# Binding around an exposed proline

A proline, its ring offering a small nonpolar surface, sits in a loop at one end of this site. The target is a tRNA-binding domain-containing protein from Bacteria candidate phyla, and the binder is a helical miniprotein of 88 residues. All structures and binding effects here are computed, not measured.

Target sequence: MIKQAISHTDFEKLDLRVGRVVDCQAPEWSDKLLEFTVDFGDEFGKKTVLAGVKKYFQPDFFQGRLFVFIVNLAERKMGQGVSQGMMLMVDEAEKPIPLEITEPAAEGSVIR

Starting binder: MSLEEKVKEYMEKFEIAQKIKPSPESLELVEELMEILTSKKAVKFLVELRKEDKEAFKYVYGKYRAAMQRLYRLHSKIKKIIKELAKQ

A model of the two together, with the target as the first chain:
């Protein structure tokens, strides 16, 4: 079922960016979370993002690769960490699928 | 510098990245290559190559992505090694 229509102005409120995972850790305090350090370029710098994907991926799977993020979510406390955004993924029942950028793009590039 | 010469130069950097040992003495080289390969100049080269020769681009970009992944994995591993040595 498709969600209710929104205006283009509503969509423009989302800040979607290309980010490079420069580090990924499996924090000892969580059974479920991976902790990403993500580079969004010089202006935005590096941000911390947490995602409940620990059972599906080894941390080094992500390092050096480009993915799609929303960067303007309010910060969320998640366990003992704080998440400053969200990595976008296909919500697949067997395993979430991260949205990888597979052609050249700079960190921090706008997605629209 | 010609596009063909740029390809050769970047391909050499990718080969170097694949041969780096994960030791503290490699950190400077790893960071240097990371800076070069994430630069605006490097992105511009890849975009130019894609525009000019799609088949060469597919090959070169595959090597670029592999090099980038290895460099970031090396960087994380080397930082951990240095941190552990500092605790001793």
């Amino acid at each position: 079922m498709i969600k209710q229509a929104i205006s283009h102005t509503d969509f423009e409120k989302l800040d979607l960016r290309v980010g490079r995972v420069v580090d990924c850790q499996a924090p000892e305090w969580s059974d479920k979370l991976l902790e990403f350090t993500v580079d969004f370029g010089d202006e935005f710098g590096k941000k911390t993002v947490l995602a409940g994907v620990k059972k599906y991926f080894q941390p080094d799977f992500f390092q050096g690769r480009l993915f799609v993020f929303i960067v303007n979510l309010a910060e969320r406390k998640m366990g003992q960490g704080v998440s400053q955004g969200m990595m976008l993924m296909v919500d697949e029942a067997e395993k979430p699928i991260p949205l990888e950028i597979t052609e050249p793009a700079a960190e921090g590039s706008v997605i629209r | 510098m010609s596009l063909e010469e740029k390809v050769k130069e970047y391909m050499e950097k990718f080969e170097i990245a694949q041969k780096i040992k994960p030791s503290p003495e490699s950190l400077e080289l790893v960071e240097e290559l990371m800076e070069i390969l994430t630069s605006k100049k490097a992105v511009k080269f890849l975009v130019e190559l894609r525009k000019e020769d799609k088949e060469a681009f597919k090959y070169v970009y595959g090597k670029y992505r592999a090099a980038m992944q290895r460099l970031y994995r090396l960087h994380s591993k080397i930082k951990k090694i240095i941190k552990e040595l500092a605790k001793q």

Each mutant is compared with the parent sequence, meaning the best design so far. Substitutions are always in the binder.

## The Pro104 loop and the Asp60 helix

Binder Leu46 rests on target Pro104, while binder Tyr61 lies along Thr102, Glu103 and Pro104 and hydrogen-bonds to the Glu103 backbone. What does Leu46Gln/Tyr61Val do?

Result: The mutant is predicted to bind worse. Gln46 still meets the proline, but Val61 only grazes the loop and has no hydroxyl for the hydrogen bond. Either substitution could contribute.

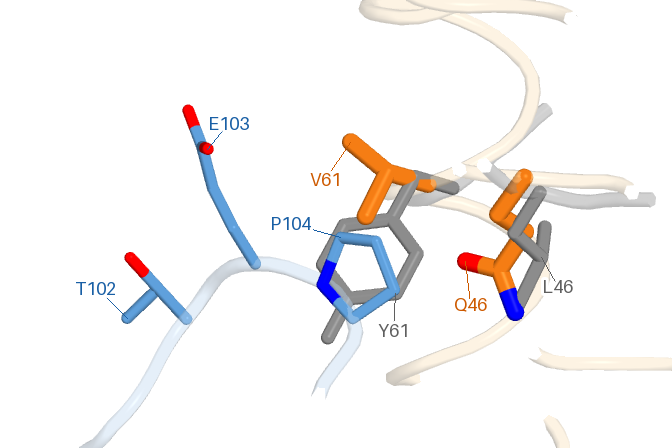
Leu46Gln/Tyr61Val beside target Thr102, Glu103 and Pro104, with old side chains gray, new ones orange and target residues blue. These views use one predicted model apiece and draw its polar contacts as dashes; the discussion ignores those that don't recur across predictions.

Binder Arg73 forms a salt bridge and a backbone hydrogen bond with target Asp60, and binder Lys80 brushes target Gln25. How does Arg73Asp/Lys80Gln fare?

Result: Predicted binding is worse. Asp73 puts a negative charge beside Asp60, a likely source of repulsion, and Gln80 makes no lasting contact.

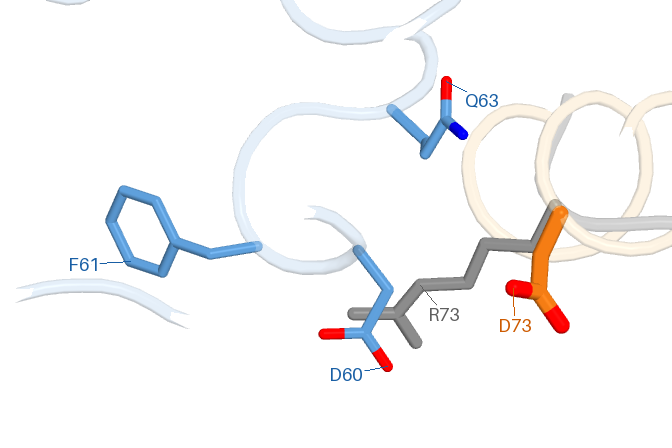
Arg73Asp with target Asp60, Phe61 and Gln63.

Binder Val43 just reaches target Ala106. What follows from Val43Leu?

Result: This mutant is predicted to bind far better and becomes the parent sequence. Leucine lies against target Pro104, Ala105 and Ala106, so its extra length probably buries nonpolar surface that valine leaves open.

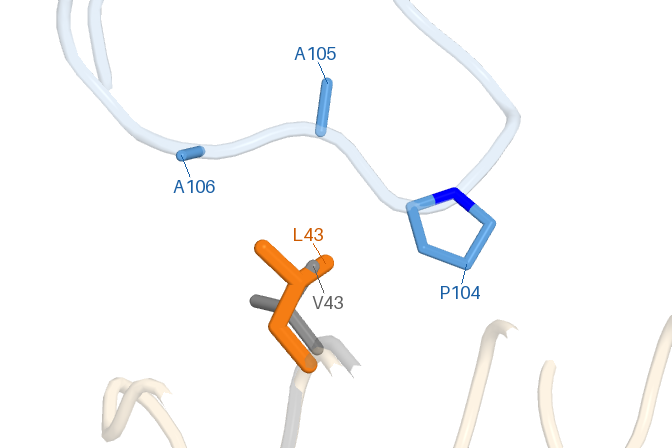
Val43Leu with target Pro104, Ala105 and Ala106.

Binder Arg65 pairs with target Glu100 and touches Thr102, but also sits near the target's own Arg65. Binder Arg73 bridges to Asp60 and leans on Gln63. What about Arg65Gln/Arg73Val?

Result: Predicted binding is about the same, and the parent sequence stays. Both salt bridges go, though Val73 still contacts Asp60 and Gln63. Relief of the arginine–arginine repulsion may offset the losses.

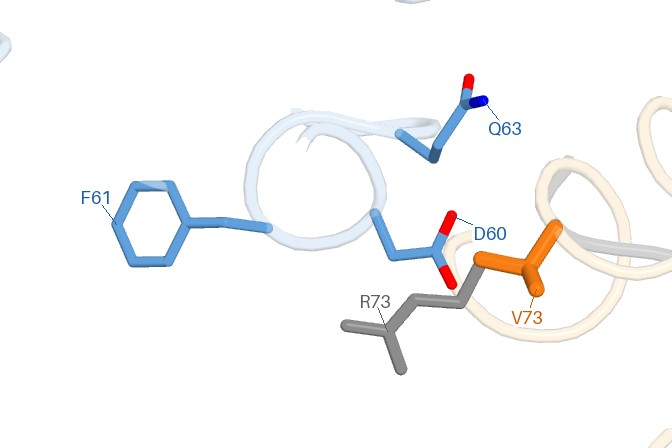
Arg73Val with target Asp60, Phe61 and Gln63.

Binder Phe57 presses against target Pro104, and binder Arg65 pairs with Glu100. Where does Phe57Trp/Arg65Asp lead?

Result: It is predicted to bind far worse. Trp57 reaches both Glu103 and Pro104, but Asp65 faces the like charge of Glu100. Binder Tyr61 and Gln69 lose backbone hydrogen bonds, and Arg73 loses its salt bridge. Repulsion, the bulkier ring or both may shift the binder.

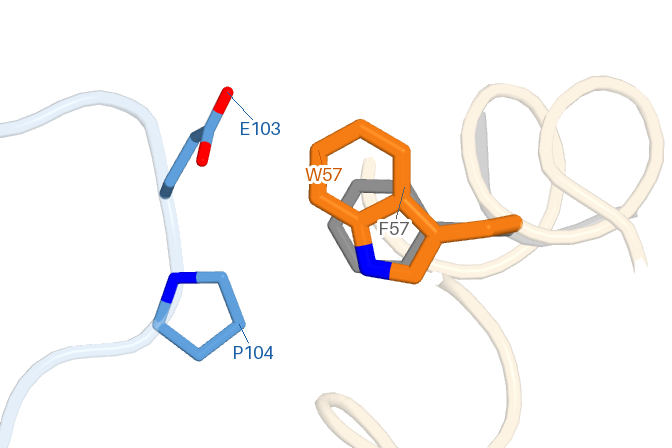
Phe57Trp with target Glu103 and Pro104.

Binder Tyr61 spans target Thr102 to Pro104. What does Tyr61Val do alone?

Result: Worse binding is predicted. Valine keeps only the Pro104 contact, suggesting that tyrosine's reach and its hydrogen bond to the Glu103 backbone are useful.

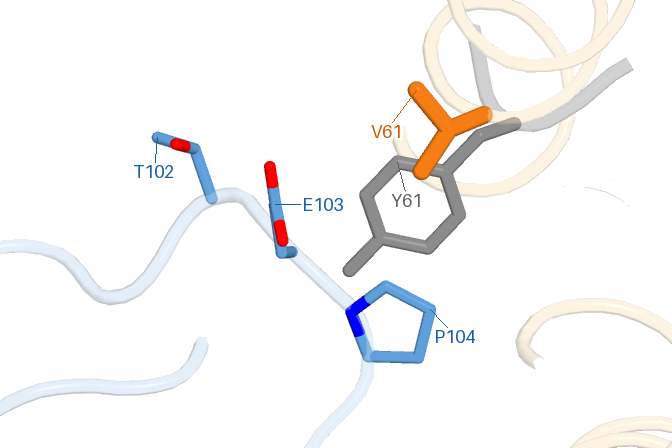
Tyr61Val with target Thr102, Glu103 and Pro104.

## The strands and neighboring helix

Binder Met68 lies against target Arg20, and binder Ser76 hydrogen-bonds to target Asp23. How does Met68Leu/Ser76Arg compare?

Result: The prediction is far worse binding. Arg76 gains salt bridges to Asp23 and Asp60 and a hydrogen bond to the Cys24 backbone, while Leu68 only skims Arg20. Lost packing or a crowded arginine may outweigh those gains, but the contacts do not settle it.

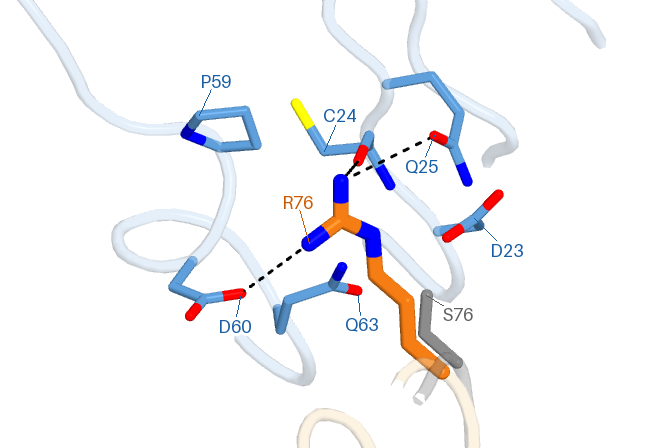
Ser76Arg with target Asp23, Cys24, Asp60 and Gln63.

With binder Phe57 on target Pro104 and binder Arg73 bonded to Asp60, what comes of Phe57Tyr/Arg73Lys?

Result: The pair is predicted to bind worse. Tyr57 keeps the proline contact, while Lys73 touches Asp60 and Gln63 without arginine's polar bonds. Binder Gln69 also loses its hydrogen bond to target Phe61. Since the mutant with Val73 holds level without a salt bridge, that loss alone is a doubtful explanation.

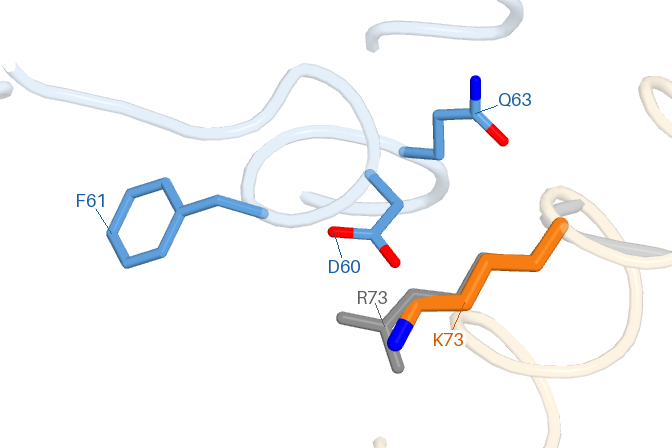
Arg73Lys with target Asp60, Phe61 and Gln63.

Binder Leu43 covers target Pro104 to Ala106. Binder Gln69 hydrogen-bonds to the backbone of target Asp60 and Phe61 and touches target Arg65. What is the effect of Leu43Asn/Gln69Arg?

Result: Predicted binding becomes far worse. Polar Asn43 hardly meets the loop, and Arg69 keeps the Phe61 bond but brings positive charge close to target Arg65. Both plausibly cost something.

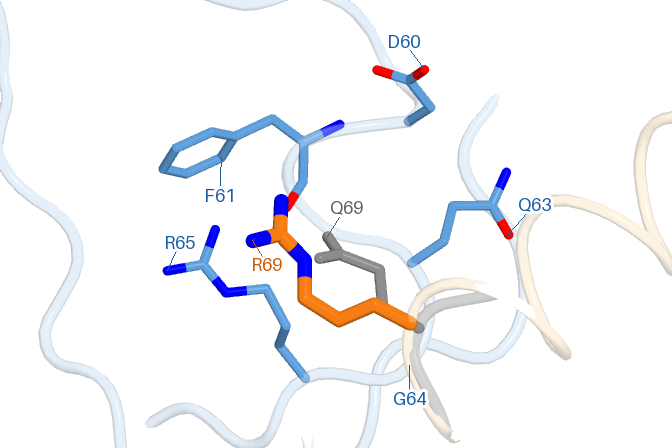
Gln69Arg with target Asp60, Phe61 and Arg65.

## Around the proline ring

Binder Val47 sits at the edge of target Pro104. Does Val47Ile make a difference?

Result: Predicted binding is essentially unchanged, so valine stays. Isoleucine also only brushes the proline, its extra carbon apparently too little to close the gap.

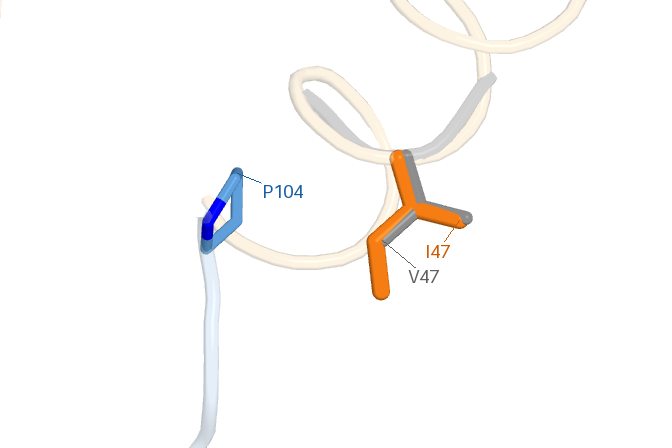
Val47Ile with target Pro104.

Binder Leu43 lies across target Pro104, Ala105 and Ala106. How does Leu43Tyr fare?

Result: The mutant is predicted to bind worse. Tyrosine keeps Pro104 and Ala105 but misses Ala106. Its flat, rigid ring seems to follow this loop less well than leucine does.

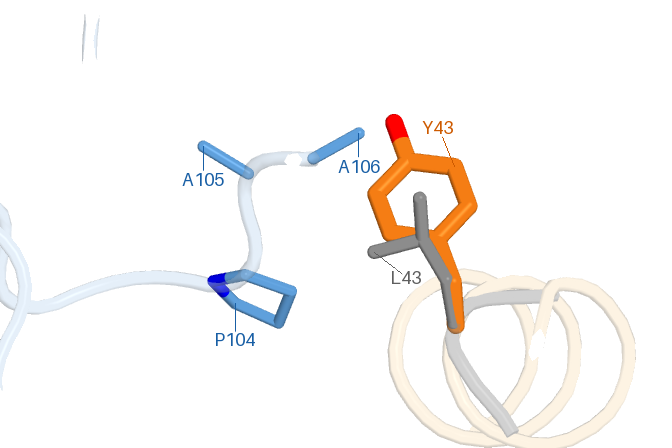
Leu43Tyr with target Pro104, Ala105 and Ala106.

Binder Phe57 contacts target Pro104, and binder Arg73 pairs with Asp60. What happens with Phe57Val/Arg73Lys?

Result: Far worse binding is predicted. Val57 scarcely reaches the proline, Lys73 touches only Asp60, and binder Tyr61 loses its backbone hydrogen bond. The earlier Lys73 mutant differs only in having tyrosine at 57 and suffers less, which suggests that an aromatic ring suits this position.

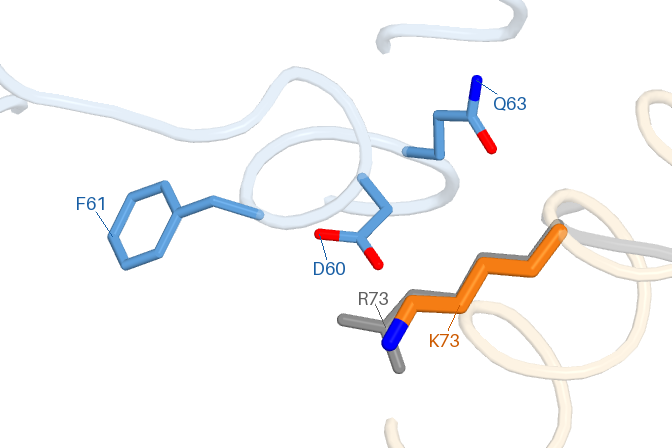
Arg73Lys with target Asp60, Phe61 and Gln63.

Binder Leu46 also rests on target Pro104. What does its isomer do, in Leu46Ile?

Result: It is predicted to bind worse. Isoleucine still meets the proline, so the contacts offer no explanation. Its branching next to the backbone may suit the helix less well.

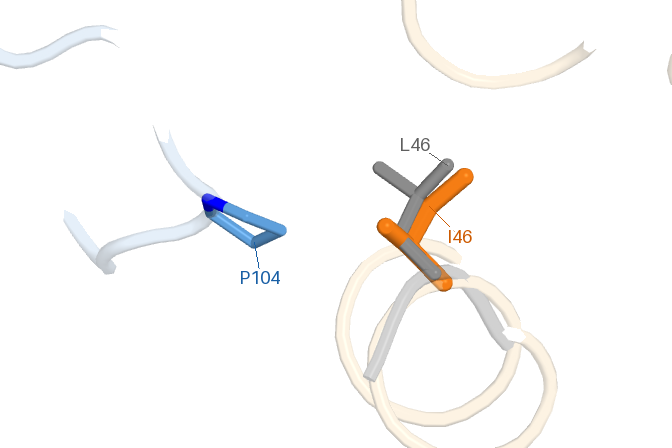
Leu46Ile with target Pro104.

## Glu103 and the Asp60–Gln63 patch

Binder Arg50 forms a salt bridge with target Glu103, and binder Tyr64 lightly touches target Arg20. What follows from Arg50Leu/Tyr64Phe?

Result: Binding is predicted to be far worse. Leu50 cannot pair with the glutamate, and Phe64 has no stable target contact. The lost salt bridge is a likely cause, though the missing hydroxyl may also count.

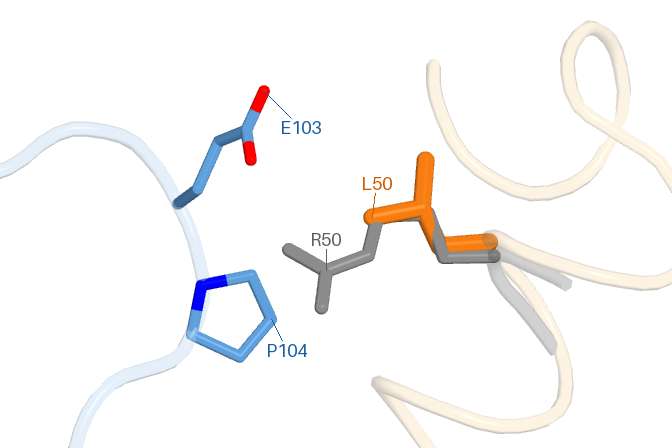
Arg50Leu with target Glu103 and Pro104.

Binder Val47 grazes target Pro104, while binder Gln69 bonds to the backbone of target Asp60 and Phe61. How does Val47Tyr/Gln69His compare?

Result: This mutant is predicted to bind better, and both substitutions enter the parent sequence. Tyr47 settles against the proline. His69 lies on target Phe61 and hydrogen-bonds to the Gln63 backbone, while binder Arg73 loses its bond to the Asp60 backbone. Either new ring could supply the gain through closer packing.

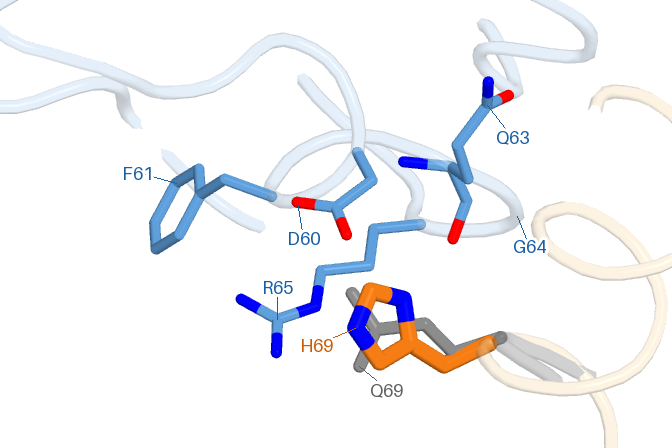
Gln69His with target Asp60, Phe61 and Gln63.

Binder Met34 has no consistent target contact, and binder Arg73 touches Asp60 and Gln63, keeping its salt bridge to Asp60. What does Met34Ile/Arg73Val do?

Result: Better binding is predicted, and both substitutions are kept. Val73 contacts the same residues without a salt bridge, and Ile34 stays off the interface. The contacts do not explain the gain. Arginine may offer less once its backbone bond is gone, or Ile34 may steady the binder's fold.

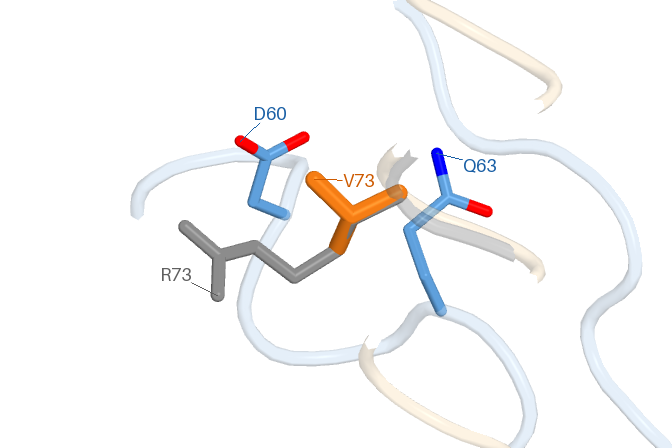
Arg73Val with target Asp60 and Gln63.

## The whole interface

The best design carries Met34Ile/Val43Leu/Val47Tyr/Gln69His/Arg73Val and is predicted to bind far better than the starting binder, with a confidently modelled interface.

Final binder: MSLEEKVKEYMEKFEIAQKIKPSPESLELVEELIEILTSKKALKFLYELRKEDKEAFKYVYGKYRAAMHRLYVLHSKIKKIIKELAKQ

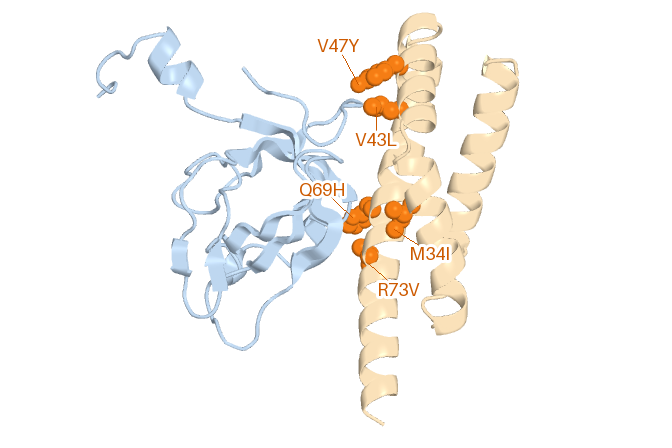
The final complex, with the target pale blue, the binder pale orange and side chains that differ from the start as orange spheres.

The predictions favor enclosing target Pro104 with leucines at binder positions 43 and 46 and aromatic rings at 47, 57 and 61. Leu43 also covers Ala105 and Ala106, and Tyr61 bonds to the Glu103 backbone. Binder Arg50 and Arg65 pair with target Glu103 and Glu100, although a mutant with Gln65 holds level.

Across the rest of the site, the favored design places binder His69 on target Phe61 and a compact Val73 against Asp60 and Gln63. Binder Met68 and the never-varied Tyr72 cover target Arg20, while binder Ser76 and Lys80 hydrogen-bond to Asp23 and Gln25.

The predictions disfavor valine at binder positions 57 and 61, tyrosine at 43 and isoleucine at 46. Paired substitutions also caution against losing Arg50, putting arginine at 76, or placing like charges beside target Asp60, Glu100 or Arg65.